User: An exposed beta-strand edge offers backbone hydrogen bonds, but a binder has to reach them between aromatic rings and long, charged side chains. That is the problem posed by this site on an S-protein homolog from Cucurbitaceae.

The target sequence is: MESVNPLCFILLLGLGSNMLMKPCFAQPTESKVQLPFSRWQVTIYNHMIDSTLMVHCKSKDNDLGRHEIKQGDNYFLKFKENIWQTTQFWCHFSSKYGQVTGDVFWPEEGSRLSDECNDHNCVWSAQDGGIFLLRGSINSYQLAYPWKK

The starting minibinder, 64 residues long, is: MASFFDDDFESEEEEAAFLAFLKEMEAKGEPVRLNLDNGIYVASGSIYRRIRREFRRRYRARRA

The two are predicted to dock like this:
């Protein structure tokens, strides 16, 4: 049987299993400034060869502002898990190749974006052809939003 | 990956100090946005890494 906490197993190699357990004896994880450990992130890379990426993201209740992202840099947003099931984020993107608006995070009611996000990090990439989603299930970028002139 | 903040701080006190530092940077006009009541914040990766590096340098110096 696999232990839910490997520290208990490791601490007690063989028959000398004392529960000393760091996992069993870990102090409470409750912290006033610490959000739940299941926080989500959306990351958007600028992988274009020779263009700055303008990104302006919003949700229903938040305007996250306009940001210009240099080639090779990224933009990210982090948010609590307790809002990930009810919150949609969408972004307007602009570059020398054109512009496009598209969702970068959405609730699980339709498309299962979370299946493509490794470790609660949904990764997008602005490339010369448009905005790509890194599909974590197949470890490959897939075009989601082509640039429009 | 687990909580992004927990793995990078030596203590809960340090994490609280960093969040206060981020709020101060937003108030000074750095391109970061915070809504701590909703747990939302954004930045460019390079700006965030610079701010975090500066915070950790200052925080560790105060403890010397």

How do they meet?

Expert: All the structures and binding effects discussed here are computed, and none is measured. Binder G39, Y41, A43 and G45 form backbone hydrogen bonds with target K80, K78, F76 and N74, respectively. Binder R33 and N35 reach the target loop from N62 to L64. Each variant is made from the parent sequence, meaning the best design so far.

User: What do F4->L and V42->A do together? Binder F4, in the N-terminal loop, rests on target K78, and V42, in the second strand, on target L64, Y75 and L77.

Expert: The pair is predicted to be helpful, and both substitutions enter the parent sequence. The pose shifts, L4 has no stable contact, and A42 keeps target Y75 and L77. A smaller side chain may let the strands settle together, though neither substitution is tested alone.

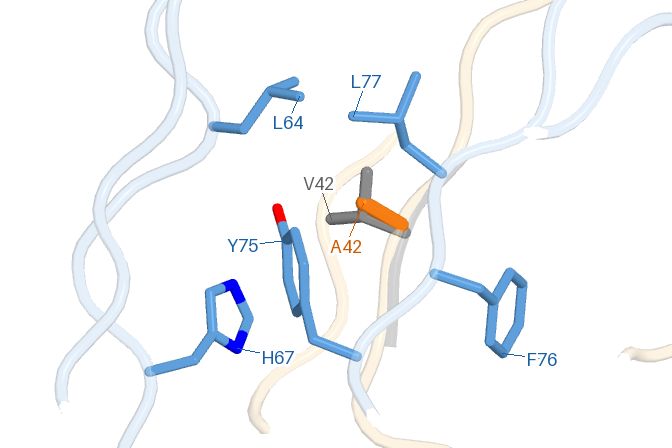
V42->A near target L64, Y75 and L77, with the old side chain gray, the new one orange and target residues blue. These views use one predicted model apiece and draw its polar contacts as dashes; the discussion ignores those that don't recur across predictions.

User: What about E10->D, at a loop position with no lasting target contact?

Expert: It is predicted to be harmless but brings no gain, so the parent sequence stays. D10 also lacks a steady partner, and it preserves the charge.

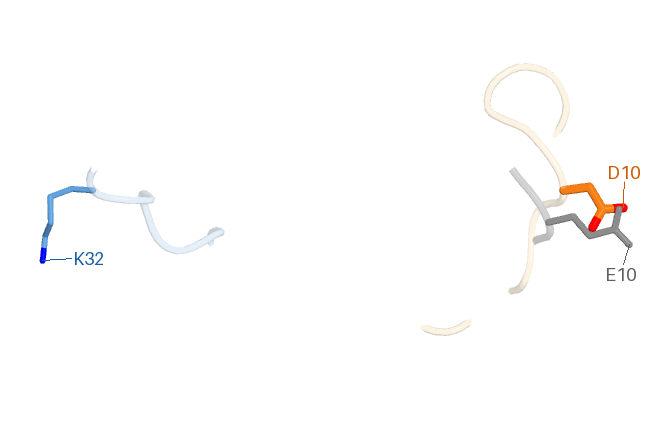
E10->D, shown with target K32.

User: Binder A42 touches target Y75 and L77, and Y48, in the second helix, touches target F76. How do A42->K and Y48->L fare?

Expert: The predicted effect is strongly negative, and neither is kept. No reliable pose emerges. Lysine may be too long and charged for this spot, or losing the aromatic contact may matter.

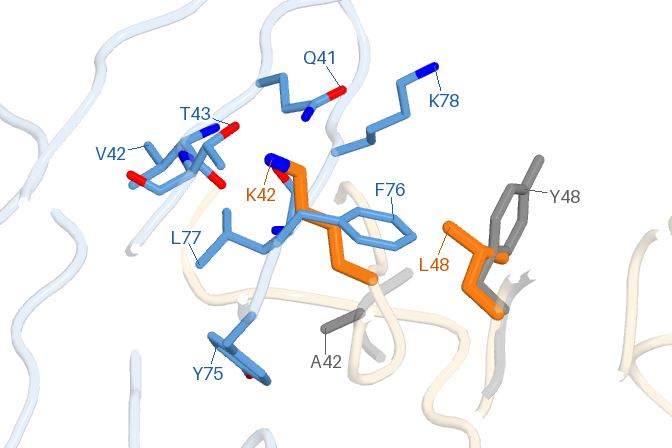
A42->K and Y48->L laid onto the parent's pose, near target Y75, F76 and L77.

User: And E15->D with A42->P? E15, in the first helix, forms a salt bridge with target R39, while A42 lies against target Y75 and L77.

Expert: This variant is predicted to be severely damaging and is dropped. The binder cannot be placed with confidence. Proline lacks an amide hydrogen and probably distorts the pairing strand, although the shorter acid could contribute.

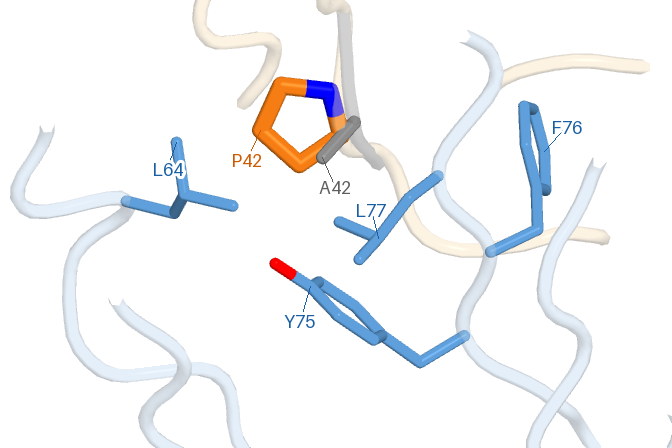
A42->P beside target L64, Y75, F76 and L77.

User: Loop residue F5 currently has no steady contact, and N35, in the first strand, touches and hydrogen-bonds to target N62. What follows from F5->M and N35->Q?

Expert: They are predicted to be tolerated, leaving the parent sequence unchanged. M5 reaches target Q41 and K78, while Q35 touches target N62 without the hydrogen bond. Binder G39 also loses its backbone bond to target K80, so gains and losses may cancel.

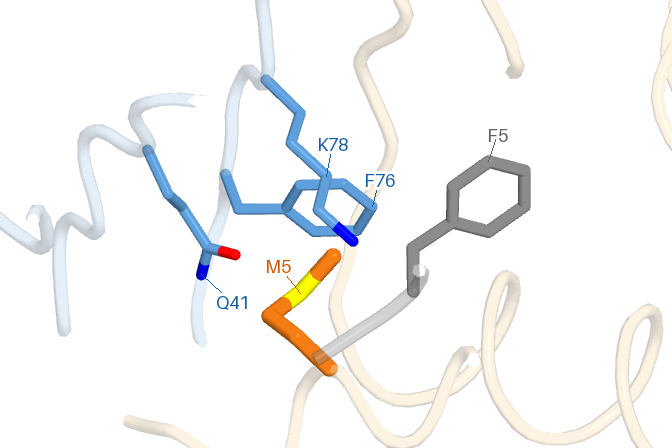
F5->M near target Q41, F76 and K78, with the old binder laid onto the new pose.

User: How about F9->W and A43->H? F9 is a loop residue with no regular partner, while A43 meets target F76 through both packing and a backbone bond.

Expert: Together they are predicted to be very harmful, and both are discarded. With no trustworthy pose the cause is uncertain, but histidine may crowd the paired strands.

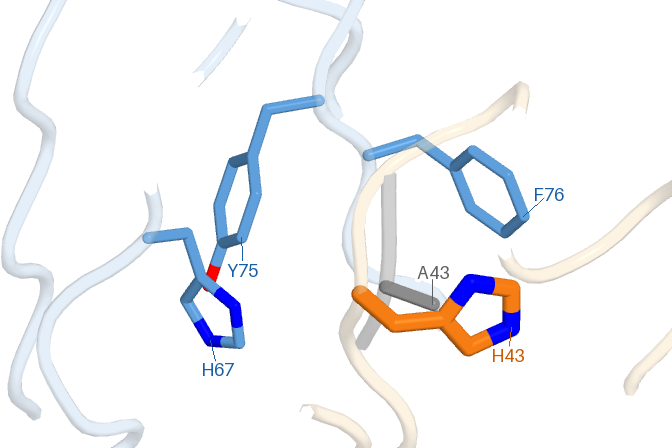
A43->H with target H67, Y75 and F76.

User: In the binder's loops, D7 grazes target P36, and N38 brushes target D61, N62, K80 and I83. What of D7->E with N38->Q?

Expert: The predicted effect is positive, and both are carried forward. E7 has no steady contact, but Q38 hydrogen-bonds to target N62. The longer amide's reach is a plausible explanation, though it is not isolated.

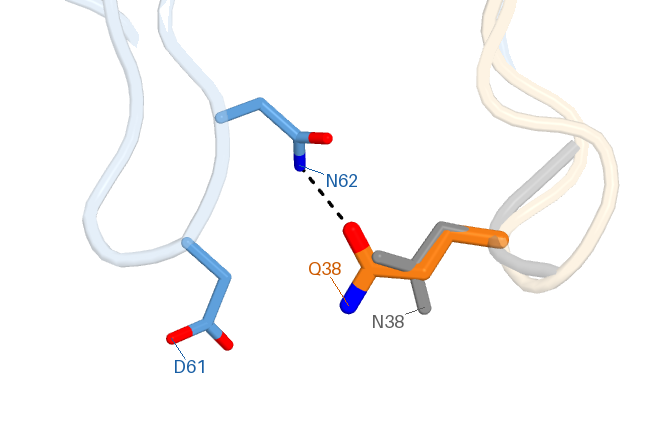
N38->Q beside target D61 and N62.

User: What happens with S3->D and I40->E? The backbone of loop residue S3 bonds to target R39, and strand residue I40 sits against target I83 and F89.

Expert: That combination is predicted to be harmful and is not adopted. D3 loses its contact, while E40 lies against target K78 and F79 and bonds to the backbone of target K80. The pose shifts, and binder N35 and Q38 let go of target N62. A carboxylate probably suits the hydrophobic patch poorly, but either substitution could be responsible.

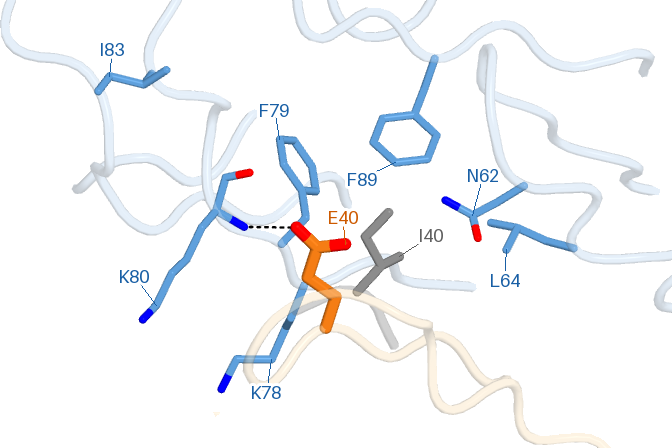
I40->E among target K78, F79, K80, I83 and F89.

User: Strand residue Y41 contacts target F76 and K78, with a backbone bond and a further hydrogen bond to that lysine. What does Y41->F do?

Expert: This single substitution is predicted to be advantageous and joins the parent sequence. F41 retains the packing against target F76 and the backbone bond, but loses the other contacts with target K78. The contacts do not explain the gain, though removing the hydroxyl may lower the cost of shedding water.

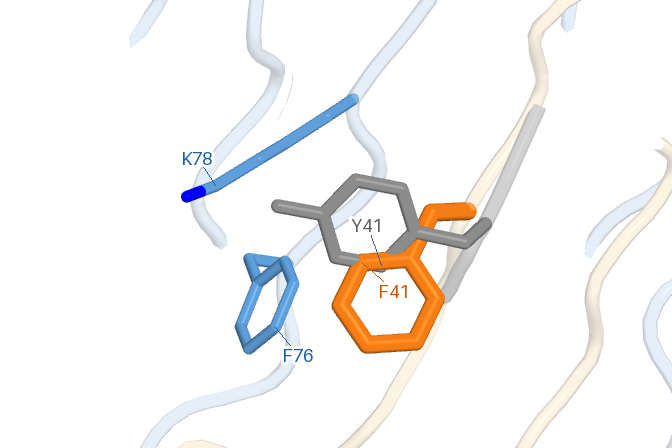
Y41->F with target F76 and K78.

User: Binder L4 now leans on target K78 and F79, and A42 still on target Y75 and L77. What about L4->Y plus A42->Y?

Expert: The predicted effect is large and negative, so neither stays. Y4 only skims target K78. Y42 adds target L64 and H67, and binder I40 gains target N62, but binder R33 and Q38 lose their hold on the target loop. The bulky ring at 42 seems to displace useful interactions.

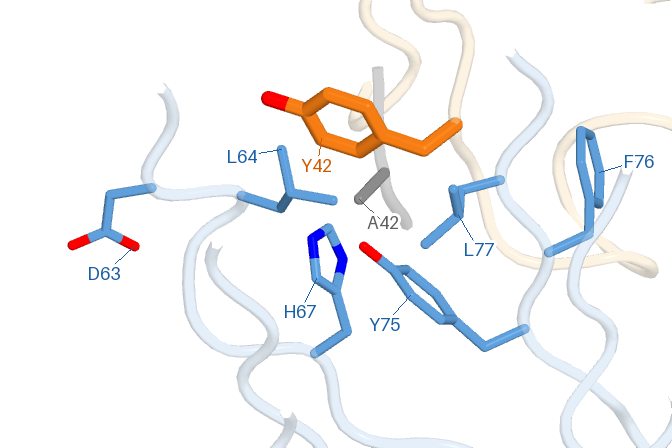
A42->Y among target L64, H67, Y75 and L77.

User: And S3->E alone, where the serine now only brushes target F37 and R39?

Expert: The predicted effect is neutral, and the parent sequence keeps serine. E3 settles against target F37, apparently adding too little to matter.

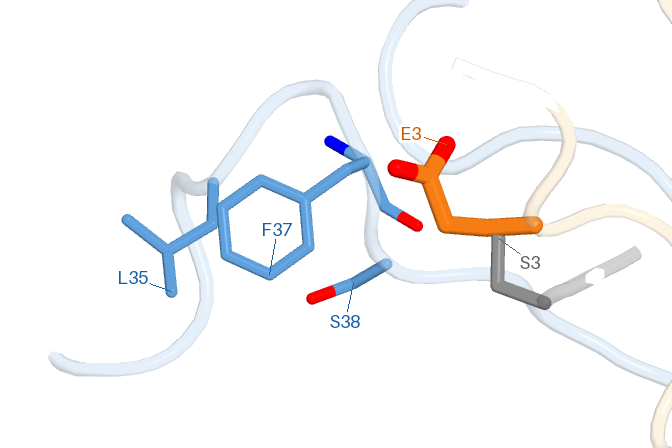
S3->E near target L35, F37 and S38.

User: Loop residue P31 hardly reaches target H67, while A42 has target Y75 and L77. How do P31->N and A42->S compare?

Expert: They are predicted to be harmless, without earning a place in the parent sequence. N31 touches target H67 and hydrogen-bonds to it and to the backbone of target R66. S42 keeps alanine's contacts and bonds to target Y75. These new bonds may merely replace bonds to water.

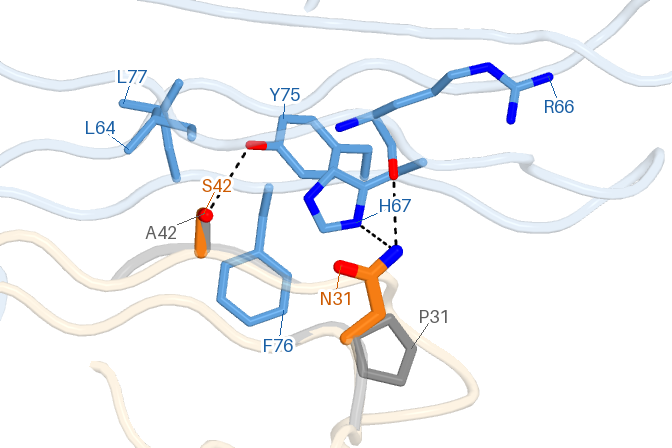
A42->S and P31->N near target R66, H67, Y75 and L77, with the old binder laid onto the new pose.

User: Suppose A42->S, at that same spot, comes with L4->W, replacing the leucine on target K78 and F79?

Expert: This pair is predicted to be tolerated, with no change of parent sequence. W4 keeps those contacts, adds target R39 and bonds through its backbone to target K78; S42 again bonds to target Y75. Binder I40 trades target I83 for N62, and binder F41 regains packing against target K78. Serine appears small enough to fit, but the added contacts bring no evident benefit.

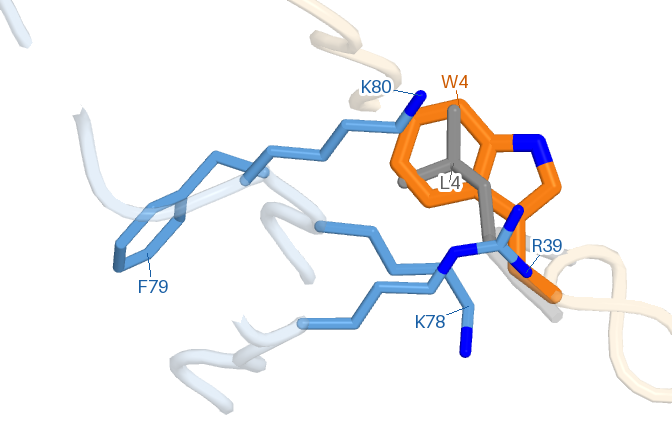
L4->W with target R39, K78, F79 and K80.

User: In the first strand, R33 bonds to the backbone of target D63 and lies on target L64. What does R33->Q change?

Expert: Its predicted effect is about nil, and arginine remains. Q33 keeps only the contact with target L64, suggesting that this hydrogen bond is dispensable by itself.

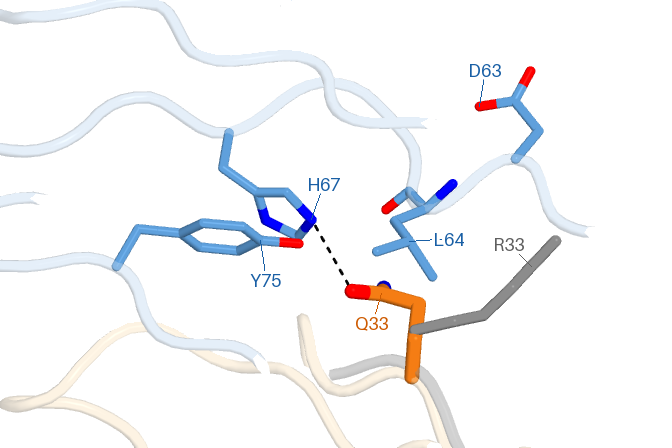
R33->Q beside target D63 and L64.

User: What about P31->V with S44->G? P31 grazes target H67, and strand residue S44 lightly touches target I69 and D73 through F76.

Expert: The variant is predicted to be damaging and is set aside. V31 rests on target H67, and G44 has faint contacts with target N74 through F76. The contacts offer little explanation; losing proline and introducing glycine could each loosen the backbone.

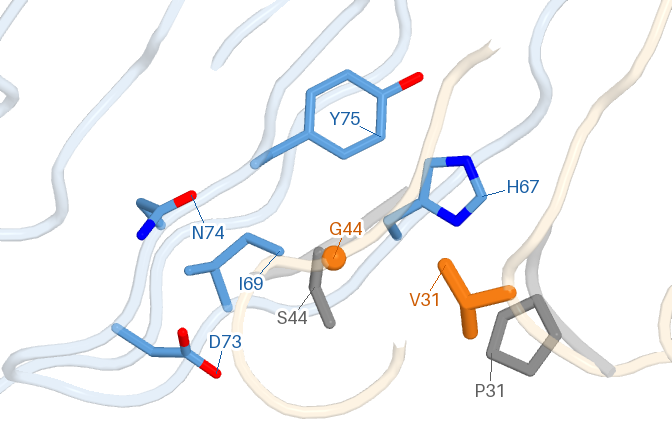
S44->G and P31->V near target H67, I69, D73, N74 and Y75.

User: Loop residue D6 forms salt bridges with target R39 and K78, and G45, in the second helix, has a backbone bond to target N74. How do D6->A and G45->L fare?

Expert: They are predicted to be helpful, and the parent sequence takes both. L45 keeps the bond and covers target N74 and F76, while A6 scarcely touches target R39. Binder S3 bonds to target R39, binder E7 forms a salt bridge with target K78, and binder A42 reaches target L64. Binder I40 and A43 lose packing against target F89 and F76, respectively. Leucine may bury surface that glycine leaves open, though the rearranged loop could also contribute.

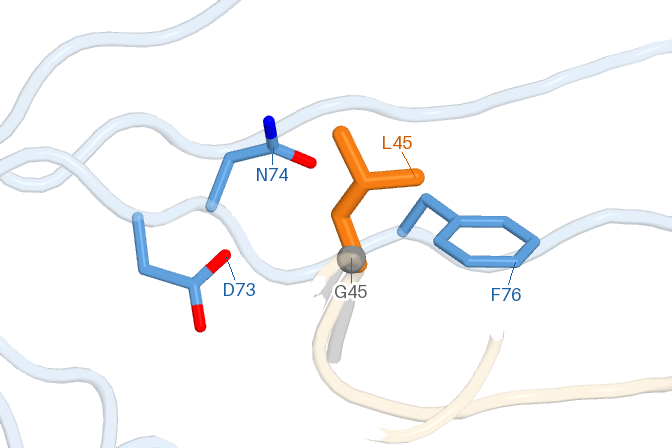
G45->L with target D73, N74 and F76.

User: At the binder's N-terminus, M1 touches target K80 and the S3 backbone bonds to target R39. What comes of M1->I and S3->D?

Expert: Here the predicted effect is negative, and neither is retained. Both positions lose their contacts, as does binder E7 with target K78 and binder A42 with target L64. The N-terminal loop may lose its seating through either substitution.

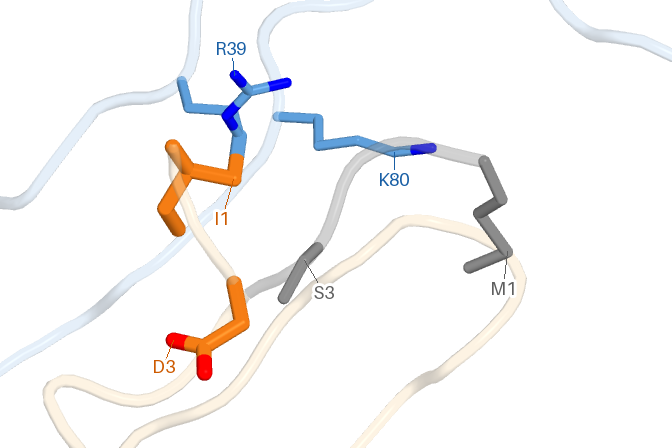
S3->D and M1->I near target R39 and K80.

User: And R33->Y with A43->I? R33 holds target D63 and L64, and A43 has its backbone bond to target F76.

Expert: These are predicted to be harmful, so the parent sequence stands. Y33 spreads over target N62 through L64 and bonds to target N62. I43 keeps the backbone bond and presses on target F76, while binder M1 leaves target K80. The mostly richer contacts do not explain the decline, though bulk at 43 may strain the fit.

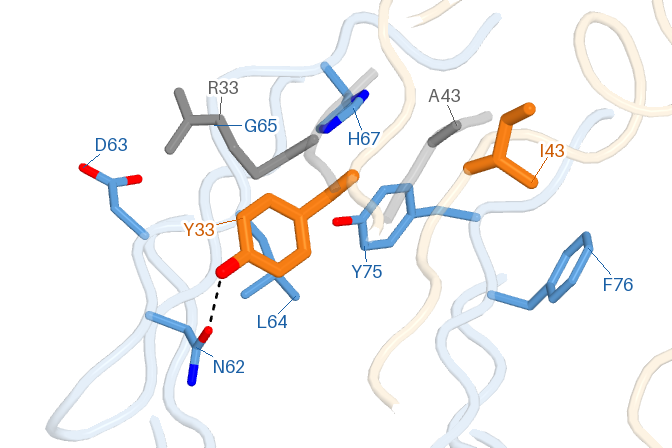
R33->Y and A43->I with target N62, D63, L64 and F76.

User: Which design is best overall?

Expert: It is the one carrying F4->L, D6->A, D7->E, N38->Q, Y41->F, V42->A and G45->L. It is predicted to be far better than the start, with a confidently modelled interface.

Its sequence is: MASLFAEDFESEEEEAAFLAFLKEMEAKGEPVRLNLDQGIFAASLSIYRRIRREFRRRYRARRA

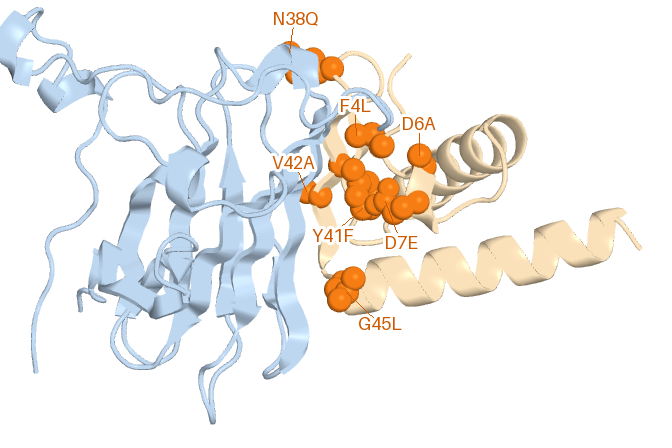
The whole final complex, with the target pale blue, the binder pale orange and side chains that differ from the start as orange spheres.

User: What does this target want from a binder?

Expert: The predictions favor backbone pairing from binder positions 39, 41, 43 and 45 to the target strand between N74 and K80. Around target F76 they favor phenylalanine over tyrosine at binder 41, accompanied by binder L45 and Y48. Binder 42 and 43 do best small: alanine or serine at 42, alanine at 43. Hydrophobic binder I40 meets target I83, the amides of binder N35 and Q38 bond to target N62, and binder S46 bonds to target D73. The binder's N-terminal loop adds contacts with target R39, K78 and K80.

The predictions argue against lysine, tyrosine or proline at binder 42, bulk at 43, glutamate at 40, aspartate at 3 and perhaps glycine at 44, although each warning rests on paired substitutions. They favor preserving the close fit of the paired strands over simply adding contacts.